Mutating a nanobody against a DUF4907 domain protein

The target was a DUF4907 domain-containing protein from Chitinophagaceae: MIFAVTQYYKHSNNNIVLNTRLTKSGWGYDIYVKGKLFITQDNIPSIIGNKAFKTEEDAKKIGNLMVLKMKQNQIPNITEQELDSCNITR

The starting nanobody, numbered sequentially along its chain, was: DVQLVESGGGSVQAGGSLRLSCAASGRSVDDLTIAWFRQAPGKEREFVVAISPELGLTSYADSVKGRFTISVDNAKDTVYLQMNSLKPEDTAVYYCAASGLLSTKEEDFDYWGLGTQVTVSS

A model of the two together, with the target as the first chain:
């Protein structure tokens, strides 16, 4: 009970929301904190060619990694190595 | 509508310290991601550090972690970069930049200062 309440409160207190969205070229996502837009990602980060994510699943993987880094008090940056580790289809 | 003015650059011996300032006008630093980039002679401009004062988020390049600290004075709309344990490879023009979004990528920053020279002698 206390663990569940603490974990839920901690998650809600960050107030970070990931919304995937479909664009003309594929999938992207937005990240809001307390209802304000802070990240809008139309394309796979760190690759050349402005390519959108081919699937919602891939967009969620990288969006969630950005959220994780924000929860670690960092401005998120996604490297090409991290894209490879997540098996992002290009 | 955002203007950024760097100051505090200069010459110092290796091992020394400098503090850079970036004064913002036009918008509050609370509404911005403020970053420092640097460009050494003959090299591409590279990311050094960024802060989102509103979210309390930071990011440091690996080459400066533990030596550089970014901070903000909201009342003055000024961001500071404390540079300690300086090395000759830190020699560069340092640019302050701002974005309305979170990022560490140069292309996501819309507003740029003119830069301030930092020179670190052996």
């Amino acid at each position: 009970m206390i663990f569940a309440v603490t974990q839920y409160y901690k998650h809600s207190n960050n107030n970070i929301v990931l919304n995937t969205r479909l664009t003309k070229s594929g999938w992207g996502y937005d990240i809001y904190v307390k209802g304000k837009l802070f990240i809008t990602q139309d394309n796979i980060p760190s690759i050349i060619g402005n390519k959108a994510f081919k699937t919602e699943e891939d967009a969620k993987k990288i969006g969630n990694l950005m959220v994780l880094k924000m929860k670690q008090n960092q401005i998120p940056n996604i490297t090409e190595q991290e894209l490879d580790s997540c098996n992002i289809t290009r | 509508d955002v203007q950024l003015v760097e100051s505090g650059g200069g010459s110092v011996q290796a091992g020394g310290s400098l503090r850079l300032s970036c004064a913002a006008s036009g918008r509050s630093v609370d509404d911005l991601t403020i970053a420092w980039f640097r460009q050494a002679p003959g090299k591409e401009r590279e990311f050094v550090v960024a802060i989102s004062p509103e979210l309390g988020l930071t990011s440091y390049a690996d080459s400066v972690k533990g030596r550089f600290t970014i901070s903000v004075d909201n009342a003055k709309d000024t961001v500071y970069l404390q540079m300690n344990s300086l090395k000759p490879e830190d020699t560069a023009v340092y640019y302050c930049a701002a974005s309305g979004l979170l990022s560490t990528k140069e292309e996501d920053f819309d507003y740029w200062g003119l830069g301030t020279q930092v020179t670190v002698s052996s």

All structures here came from models, and every effect on binding was predicted by scoring those modelled interfaces, not measured.

The first variant changed Leu57 to Ser in the nanobody's CDR2 and Leu102 to Ile in CDR3. Leu57 had packed against target Met70, Asn73 and Gln74. Leu102 had shared a backbone hydrogen bond with target Phe38 and nestled among Phe38, Ile39, Met70 and Ile75. The variant scored far below the starting design, which remained the incumbent. No reliable pose emerged. Serine gives up most of leucine's nonpolar surface and isoleucine branches nearer the backbone, so either could have spoiled the fit.

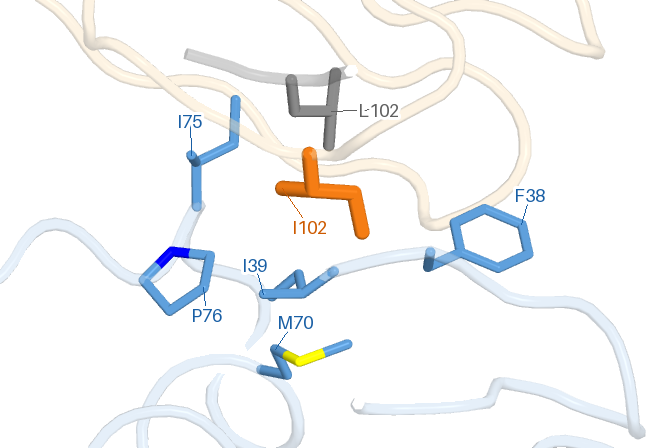
Leu102 to Ile beside target Phe38, Ile39, Met70 and Ile75, with the old side chain gray, the new one orange and target residues blue. Each close-up shows one of several predicted models, with close polar atoms joined by dashes; the discussion ignores those that don't recur across predictions.

Next came Thr58 to Val and Leu102 to Val. Thr58, in CDR2, had bonded backbone to backbone with target Asn73 and Ile75. This pair also scored far below the incumbent, and its placement was uncertain. Like isoleucine, valine branches at its first side-chain carbon, which may suit the hydrophobic site around nanobody position 102 poorly, though neither replacement was tested alone.

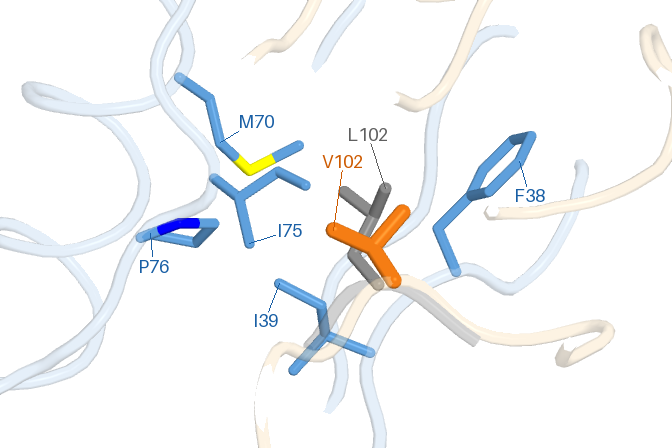
Leu102 to Val among target Phe38, Ile39, Met70 and Ile75.

Glu54 to Ser in CDR2 was paired with Leu101 to Arg in CDR3. Glu54 had formed a salt bridge with target Lys36 and leaned on Phe38, while Leu101 had covered target Leu37 and Phe38. The score fell far below the incumbent's. Ser54 only grazed target Phe38, and Arg101 merely brushed Leu37, Phe38 and Thr40. Added packing between nanobody Thr104 and target Asn77 apparently could not repay the lost charge pairing and nonpolar contact.

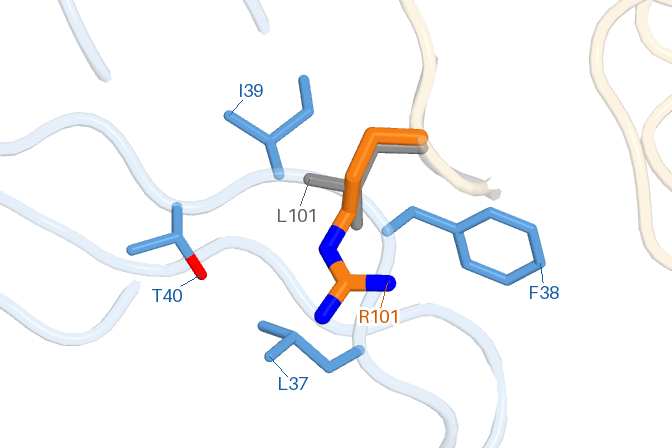
Leu101 to Arg near target Leu37, Phe38 and Thr40.

Another variant combined Ala50 to Asp with Leu55 to Phe, both in CDR2. Ala50 had lightly touched target Ile75, and Leu55 had rested on target Val33 and Phe38. It scored far below the incumbent, with no dependable binding arrangement. A charge beside a hydrophobic residue and a rigid ring in place of leucine were both plausible causes.

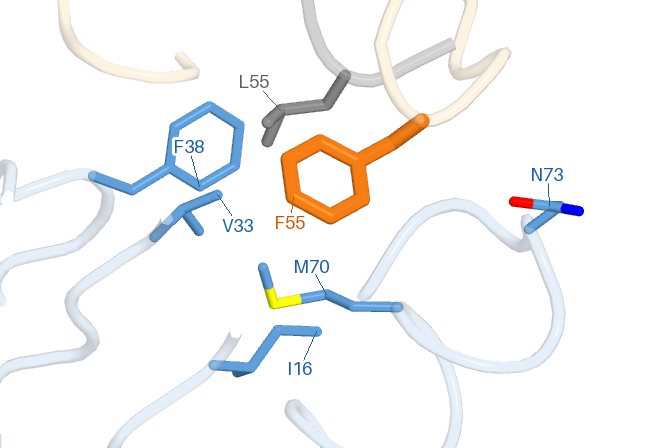
Leu55 to Phe beside target Val33 and Phe38.

Ser52 to Arg in CDR2 came with Thr104 to Ile in CDR3. Ser52 had just reached target Ile75, whereas Thr104 had packed against it and hydrogen-bonded to target Asn77. The variant scored above the incumbent and replaced it. Arg52 lay against target Phe38, despite the nearby like charge of Lys36, and Ile104 packed against Ile75 and Asn77. Nanobody Leu102 gained target Pro76 but lost its backbone bond and packing with Phe38, which nanobody Leu101 also left. The new packing may have outweighed those losses, but neither mutation could be credited alone.

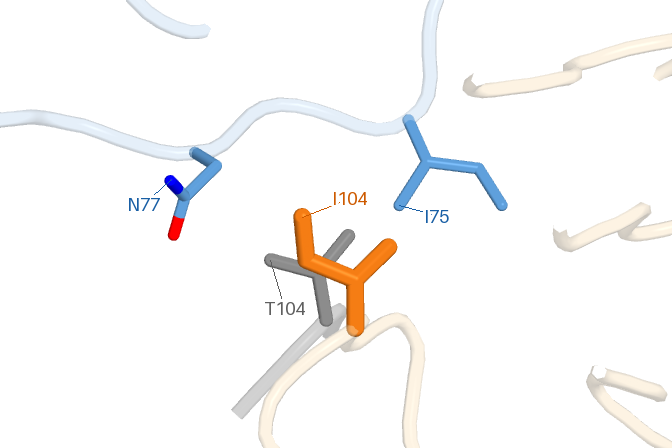
Thr104 to Ile next to target Ile75 and Asn77.

On that background, Thr33 to Lys in CDR1 and Ser103 to Glu in CDR3 altered residues that had only skimmed target Ile75. The result scored far below the incumbent, and the model could not place it with confidence. Long, charged side chains may have been hard to accommodate so near a nonpolar residue.

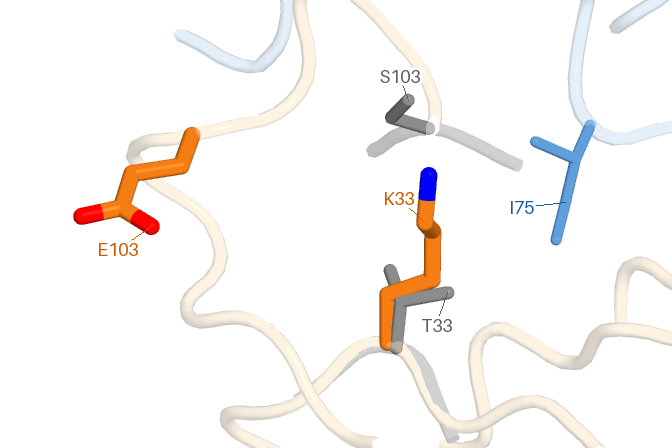
Thr33 to Lys and Ser103 to Glu near target Ile75, with the variant laid onto the earlier design's pose.

Gly56 to Arg and Leu57 to Ile changed neighbors in CDR2. Gly56 had made faint contact with target Asn73, and Leu57 by then lay across target Met70, Asn73, Gln74 and Ile75. Together they scored far below the incumbent, leaving the pose unresolved. Arginine might have crowded the loop, or isoleucine's shape might have disturbed the broad contact that leucine made.

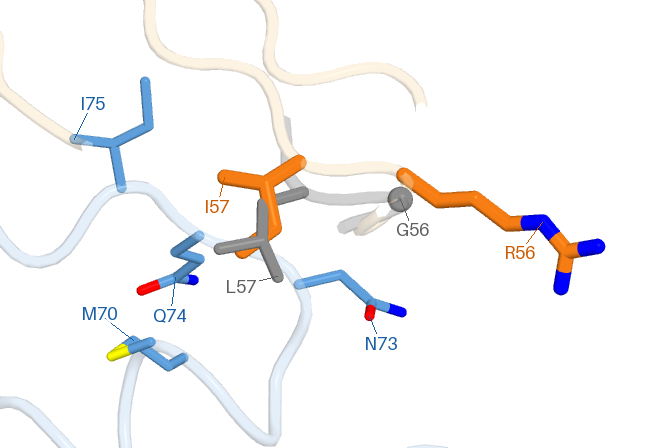
Gly56 to Arg and Leu57 to Ile by target Met70, Asn73, Gln74 and Ile75.

Ala50 to Ser was then tried with Leu55 to Ile, at the edge of target Ile75 and on target Val33 and Phe38, respectively. Mild as these mutations looked, they scored far below the incumbent. No trustworthy pose was found. If position 55 was responsible, shape mattered there as well as hydrophobicity.

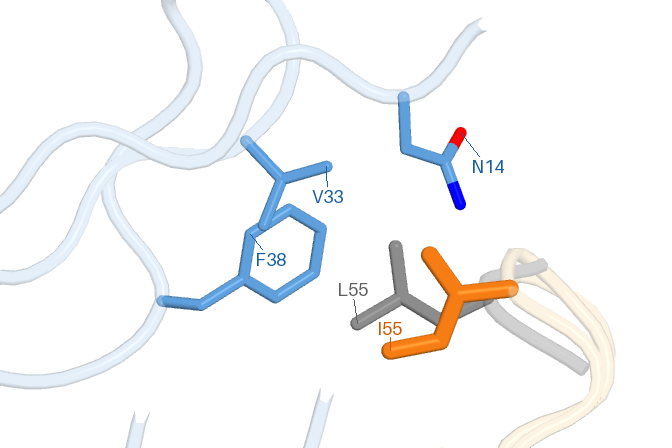
Leu55 to Ile near target Val33 and Phe38, superimposed on the earlier design's pose.

The next variant carried Arg52 to Val and Thr58 to Asn. Arg52 had rested on target Phe38, and Thr58 had made backbone bonds to target Asn73 and Ile75. Its score landed far below the incumbent's. Val52 packed against target Ile75 instead, and Asn58 kept only the Asn73 bond. Nanobody Ser59 bonded to the target Ile75 backbone, but nanobody Leu102 lost Ile75 and Pro76. Reduced packing in both loops probably contributed.

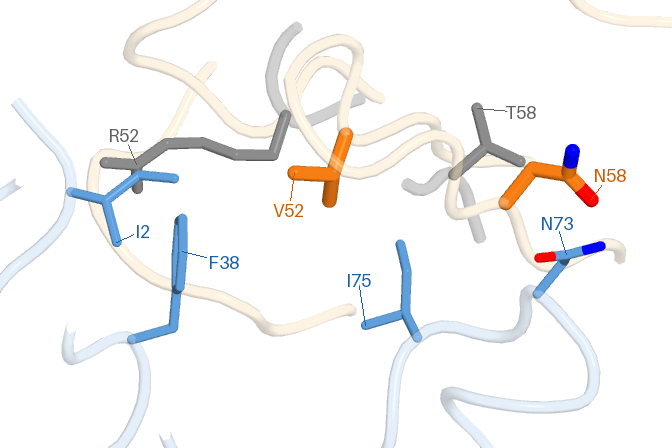
Arg52 to Val and Thr58 to Asn with target Phe38, Asn73 and Ile75.

Ile51 to Leu, at a CDR2 residue with marginal contact to target Ile75, accompanied Thr58 to Ser at the backbone-bonding position. The variant scored about level with the incumbent, which was kept. Leu51 stayed peripheral, Ser58 retained the bond to target Asn73, and nanobody Ser59 again took over bonding to the Ile75 backbone. That exchange therefore seemed tolerable, suggesting that the previous variant had suffered from something else.

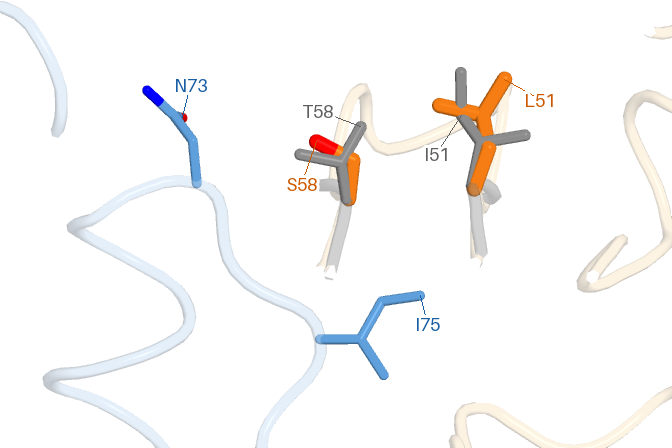
Ile51 to Leu and Thr58 to Ser near target Asn73 and Ile75.

Ser59 to Asn in CDR2 was combined with Gly100 to Met in CDR3. In the incumbent, Ser59 had scarcely met target Ile75, and Gly100 had no persistent target contact. This variant scored above the incumbent and was carried forward. Asn59 hydrogen-bonded to the target Ile75 backbone, nanobody Arg52 added packing on Ile75, and Met100 made no lasting contact. Asparagine's amide suits an exposed backbone, and replacing glycine can stiffen a loop, so either mutation might have helped.

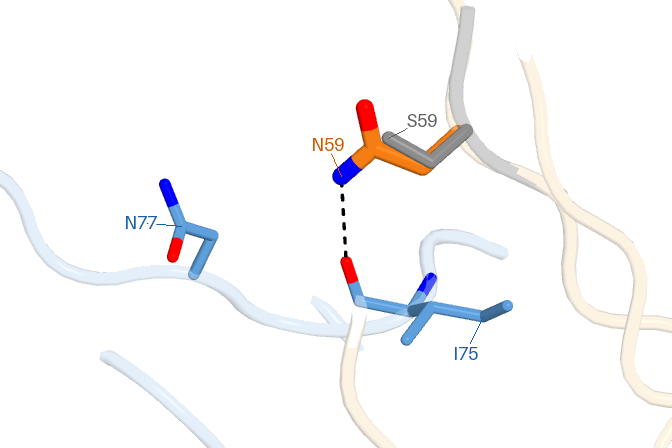
Ser59 to Asn beside target Ile75 and Asn77.

Thr33 to Ala, on the fringe of target Ile75, was tested with Leu55 to Ile, over target Val33 and Phe38. The pair scored far below the new incumbent and gave no settled pose. Ile55 had now fared badly with different partners, which strengthened the suspicion that leucine's shape mattered.

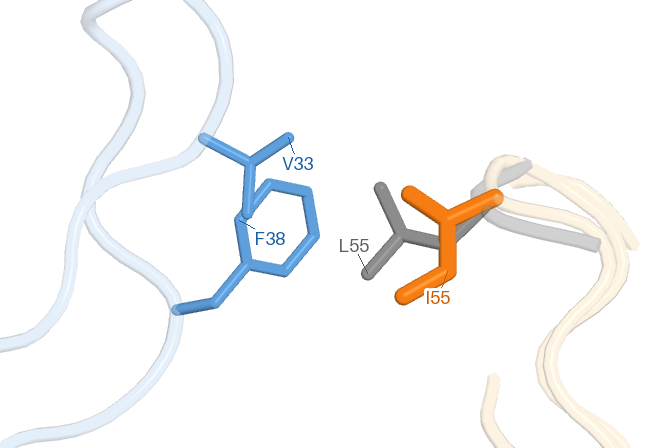
Leu55 to Ile by target Val33 and Phe38, overlaid on the earlier design's pose.

Gly56 to Ala and Asp108 to Glu followed. Gly56 had grazed target Asn73, while Asp108, in CDR3, had no stable target contact. The score was essentially unchanged, so neither mutation was retained. Both new residues stayed as peripheral as the old ones. Nanobody Leu101 and Leu102 recovered their contacts with target Phe38, including Leu102's backbone bond, but Arg52 lost target Ile75 and Leu102 lost target Pro76. These shifts may have cancelled out.

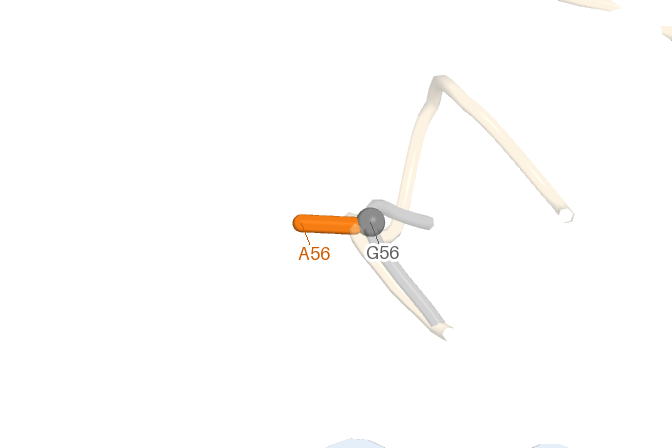
Gly56 to Ala, with no target residue close enough to be drawn.

Ile51 to Val, a light contact with target Ile75, was joined by Leu55 to Glu, which had packed against target Val33 and Phe38. The variant scored below the incumbent. Val51 remained marginal, and Glu55 held target Phe38 but not Val33. Nanobody Glu54 lost target Lys36 and Phe38, and Arg52 lost target Ile75. In return, nanobody Asp31 paired with Lys36, and Leu101 gained target Leu37 and Phe38. A carboxylate probably suited this nonpolar patch less well than leucine.

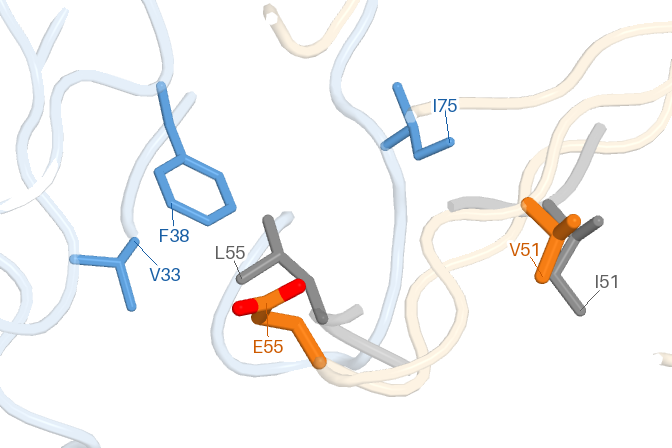
Ile51 to Val and Leu55 to Glu with target Val33, Phe38 and Ile75.

In CDR3, Ser103 to Arg and Ile104 to Leu replaced a slight contact with target Ile75 and firmer packing against Ile75 and Asn77. They scored far below the incumbent. Leu104 kept the same partners, and Arg103 brushed target Gln41. However, nanobody Leu102 lost target Ile75 and Pro76, and Arg52 lost target Phe38, so the cost seemed to arise from disturbing other residues.

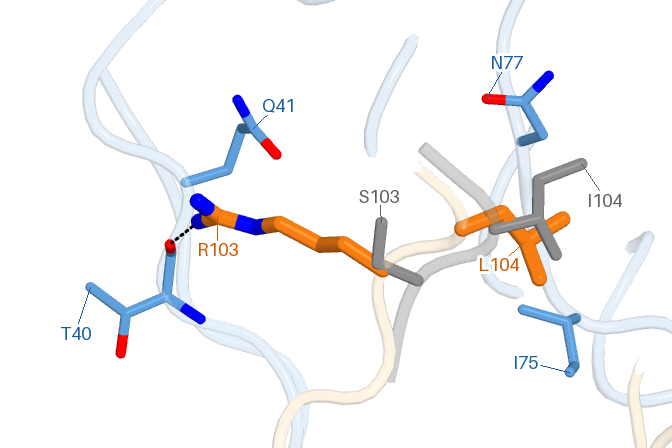
Ser103 to Arg and Ile104 to Leu near target Gln41, Ile75 and Asn77.

Leu55 to Tyr and Leu57 to Ile altered the CDR2 leucines that had covered target Val33 and Phe38, and target Met70, Asn73, Gln74 and Ile75, respectively. Scoring far below the incumbent, the variant had no convincing pose. Aromatic bulk at 55 and altered branching at 57 had each appeared in earlier setbacks, and either could have been responsible.

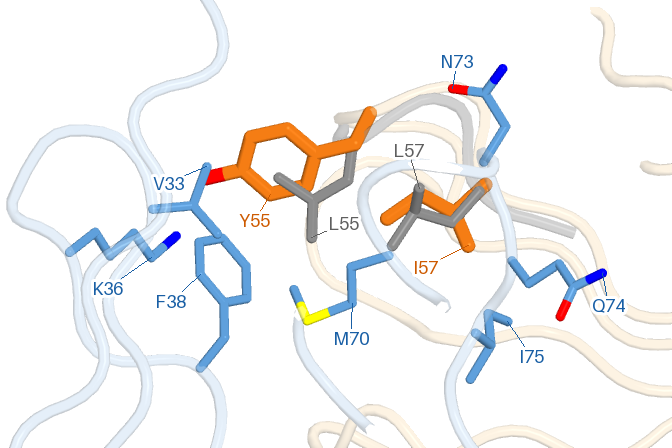
Leu55 to Tyr and Leu57 to Ile near target Val33, Phe38, Met70 and Ile75, laid onto the earlier design's pose.

Thr33 to Asp and Leu55 to Glu put acids where the nanobody had skimmed target Ile75 and packed against target Val33 and Phe38. This combination scored far below the incumbent, and its binding mode was unclear. Glu55 had cost less when paired with Val51, hinting that Asp33 added a penalty.

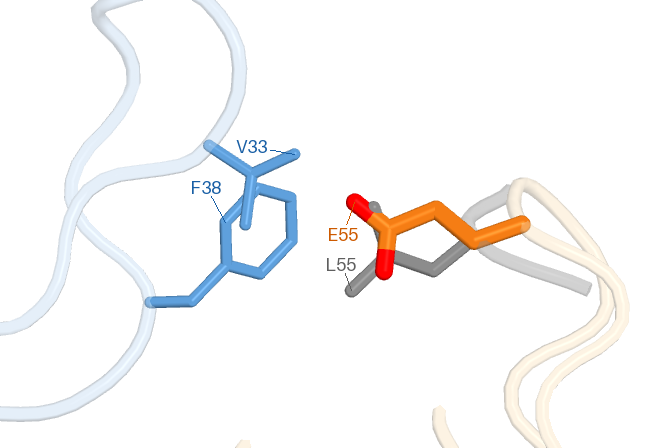
Leu55 to Glu near target Val33 and Phe38, shown on the earlier design's pose.

Asp108 to Glu was next paired with Phe109 to Tyr. Neither CDR3 residue had touched the target consistently. The variant scored above the incumbent and took its place. The new side chains also lacked steady contacts, yet nanobody Leu101 and Leu102 regained target Phe38, including Leu102's backbone bond, while Arg52 and Ile104 lost their packing on target Ile75. An indirect effect on loop shape was plausible. The Phe38 contacts had also returned in the earlier, neutral Glu108 variant, so they did not by themselves explain the gain.

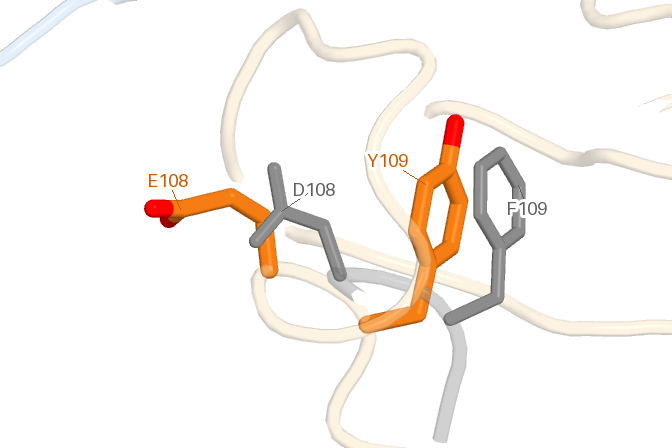
Asp108 to Glu and Phe109 to Tyr, with no target residue near enough to be shown.

Glu54 to Phe and Leu55 to Tyr introduced adjacent rings into CDR2. Glu54 had paired with target Lys36 and touched Phe38, and Leu55 had lain against target Val33 and Phe38. The score dropped far below the incumbent's, and no credible pose remained. Removing the acid while adding so much bulk probably disrupted the loop's fit.

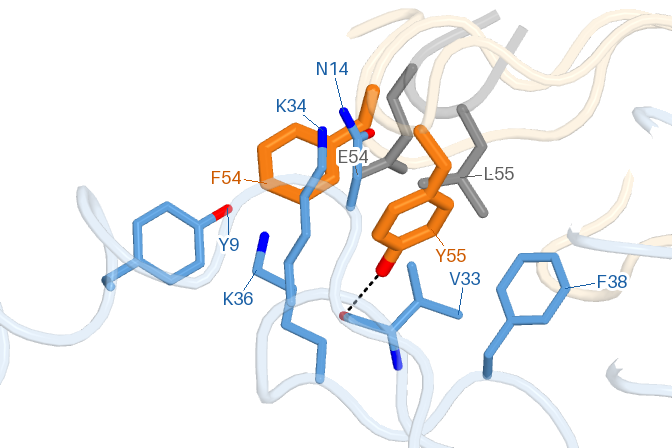
Glu54 to Phe and Leu55 to Tyr by target Val33, Lys36 and Phe38.

The best design carried Ser52 to Arg, Ser59 to Asn, Gly100 to Met, Thr104 to Ile, Asp108 to Glu and Phe109 to Tyr. It scored far above the starting nanobody, and its interface was predicted with confidence.

Its sequence was: DVQLVESGGGSVQAGGSLRLSCAASGRSVDDLTIAWFRQAPGKEREFVVAIRPELGLTNYADSVKGRFTISVDNAKDTVYLQMNSLKPEDTAVYYCAASMLLSIKEEEYDYWGLGTQVTVSS

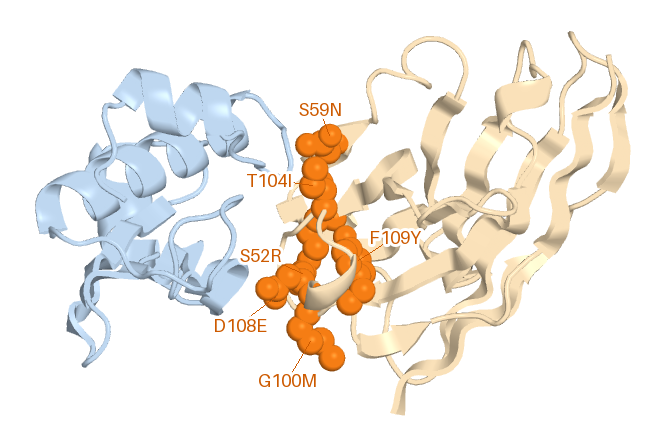
The final complex, with the target pale blue, the nanobody pale orange and side chains that differ from the start as orange spheres.

The predictions favored a binder that covered both the target's strand surface around Phe38 and its loop around Ile75. Nanobody leucines carried much of this interface: Leu55 on target Val33 and Phe38, Leu57 on Met70 and Asn73 to Ile75, Leu101 on Leu37 and Phe38, and Leu102 on Phe38, Ile39, Met70, Ile75 and Pro76. Every variant that replaced one scored lower, even with isoleucine, although mutations always came in pairs.

Around those leucines, the models favored acids at nanobody positions 31 and 54 facing target Lys36, and hydrogen bonds from positions 58, 59 and 102 to the target's backbone. They accommodated a long arginine at 52 against target Phe38 and a nonpolar isoleucine at 104 against target Asn77. They argued against aromatic or acidic residues at nanobody position 55, and against charges at 33, 50, 101 and 103. Conservative changes at 51, 56 and 58 were tolerated, and CDR3 positions without direct contacts appeared worth exploring once the leucines were in place.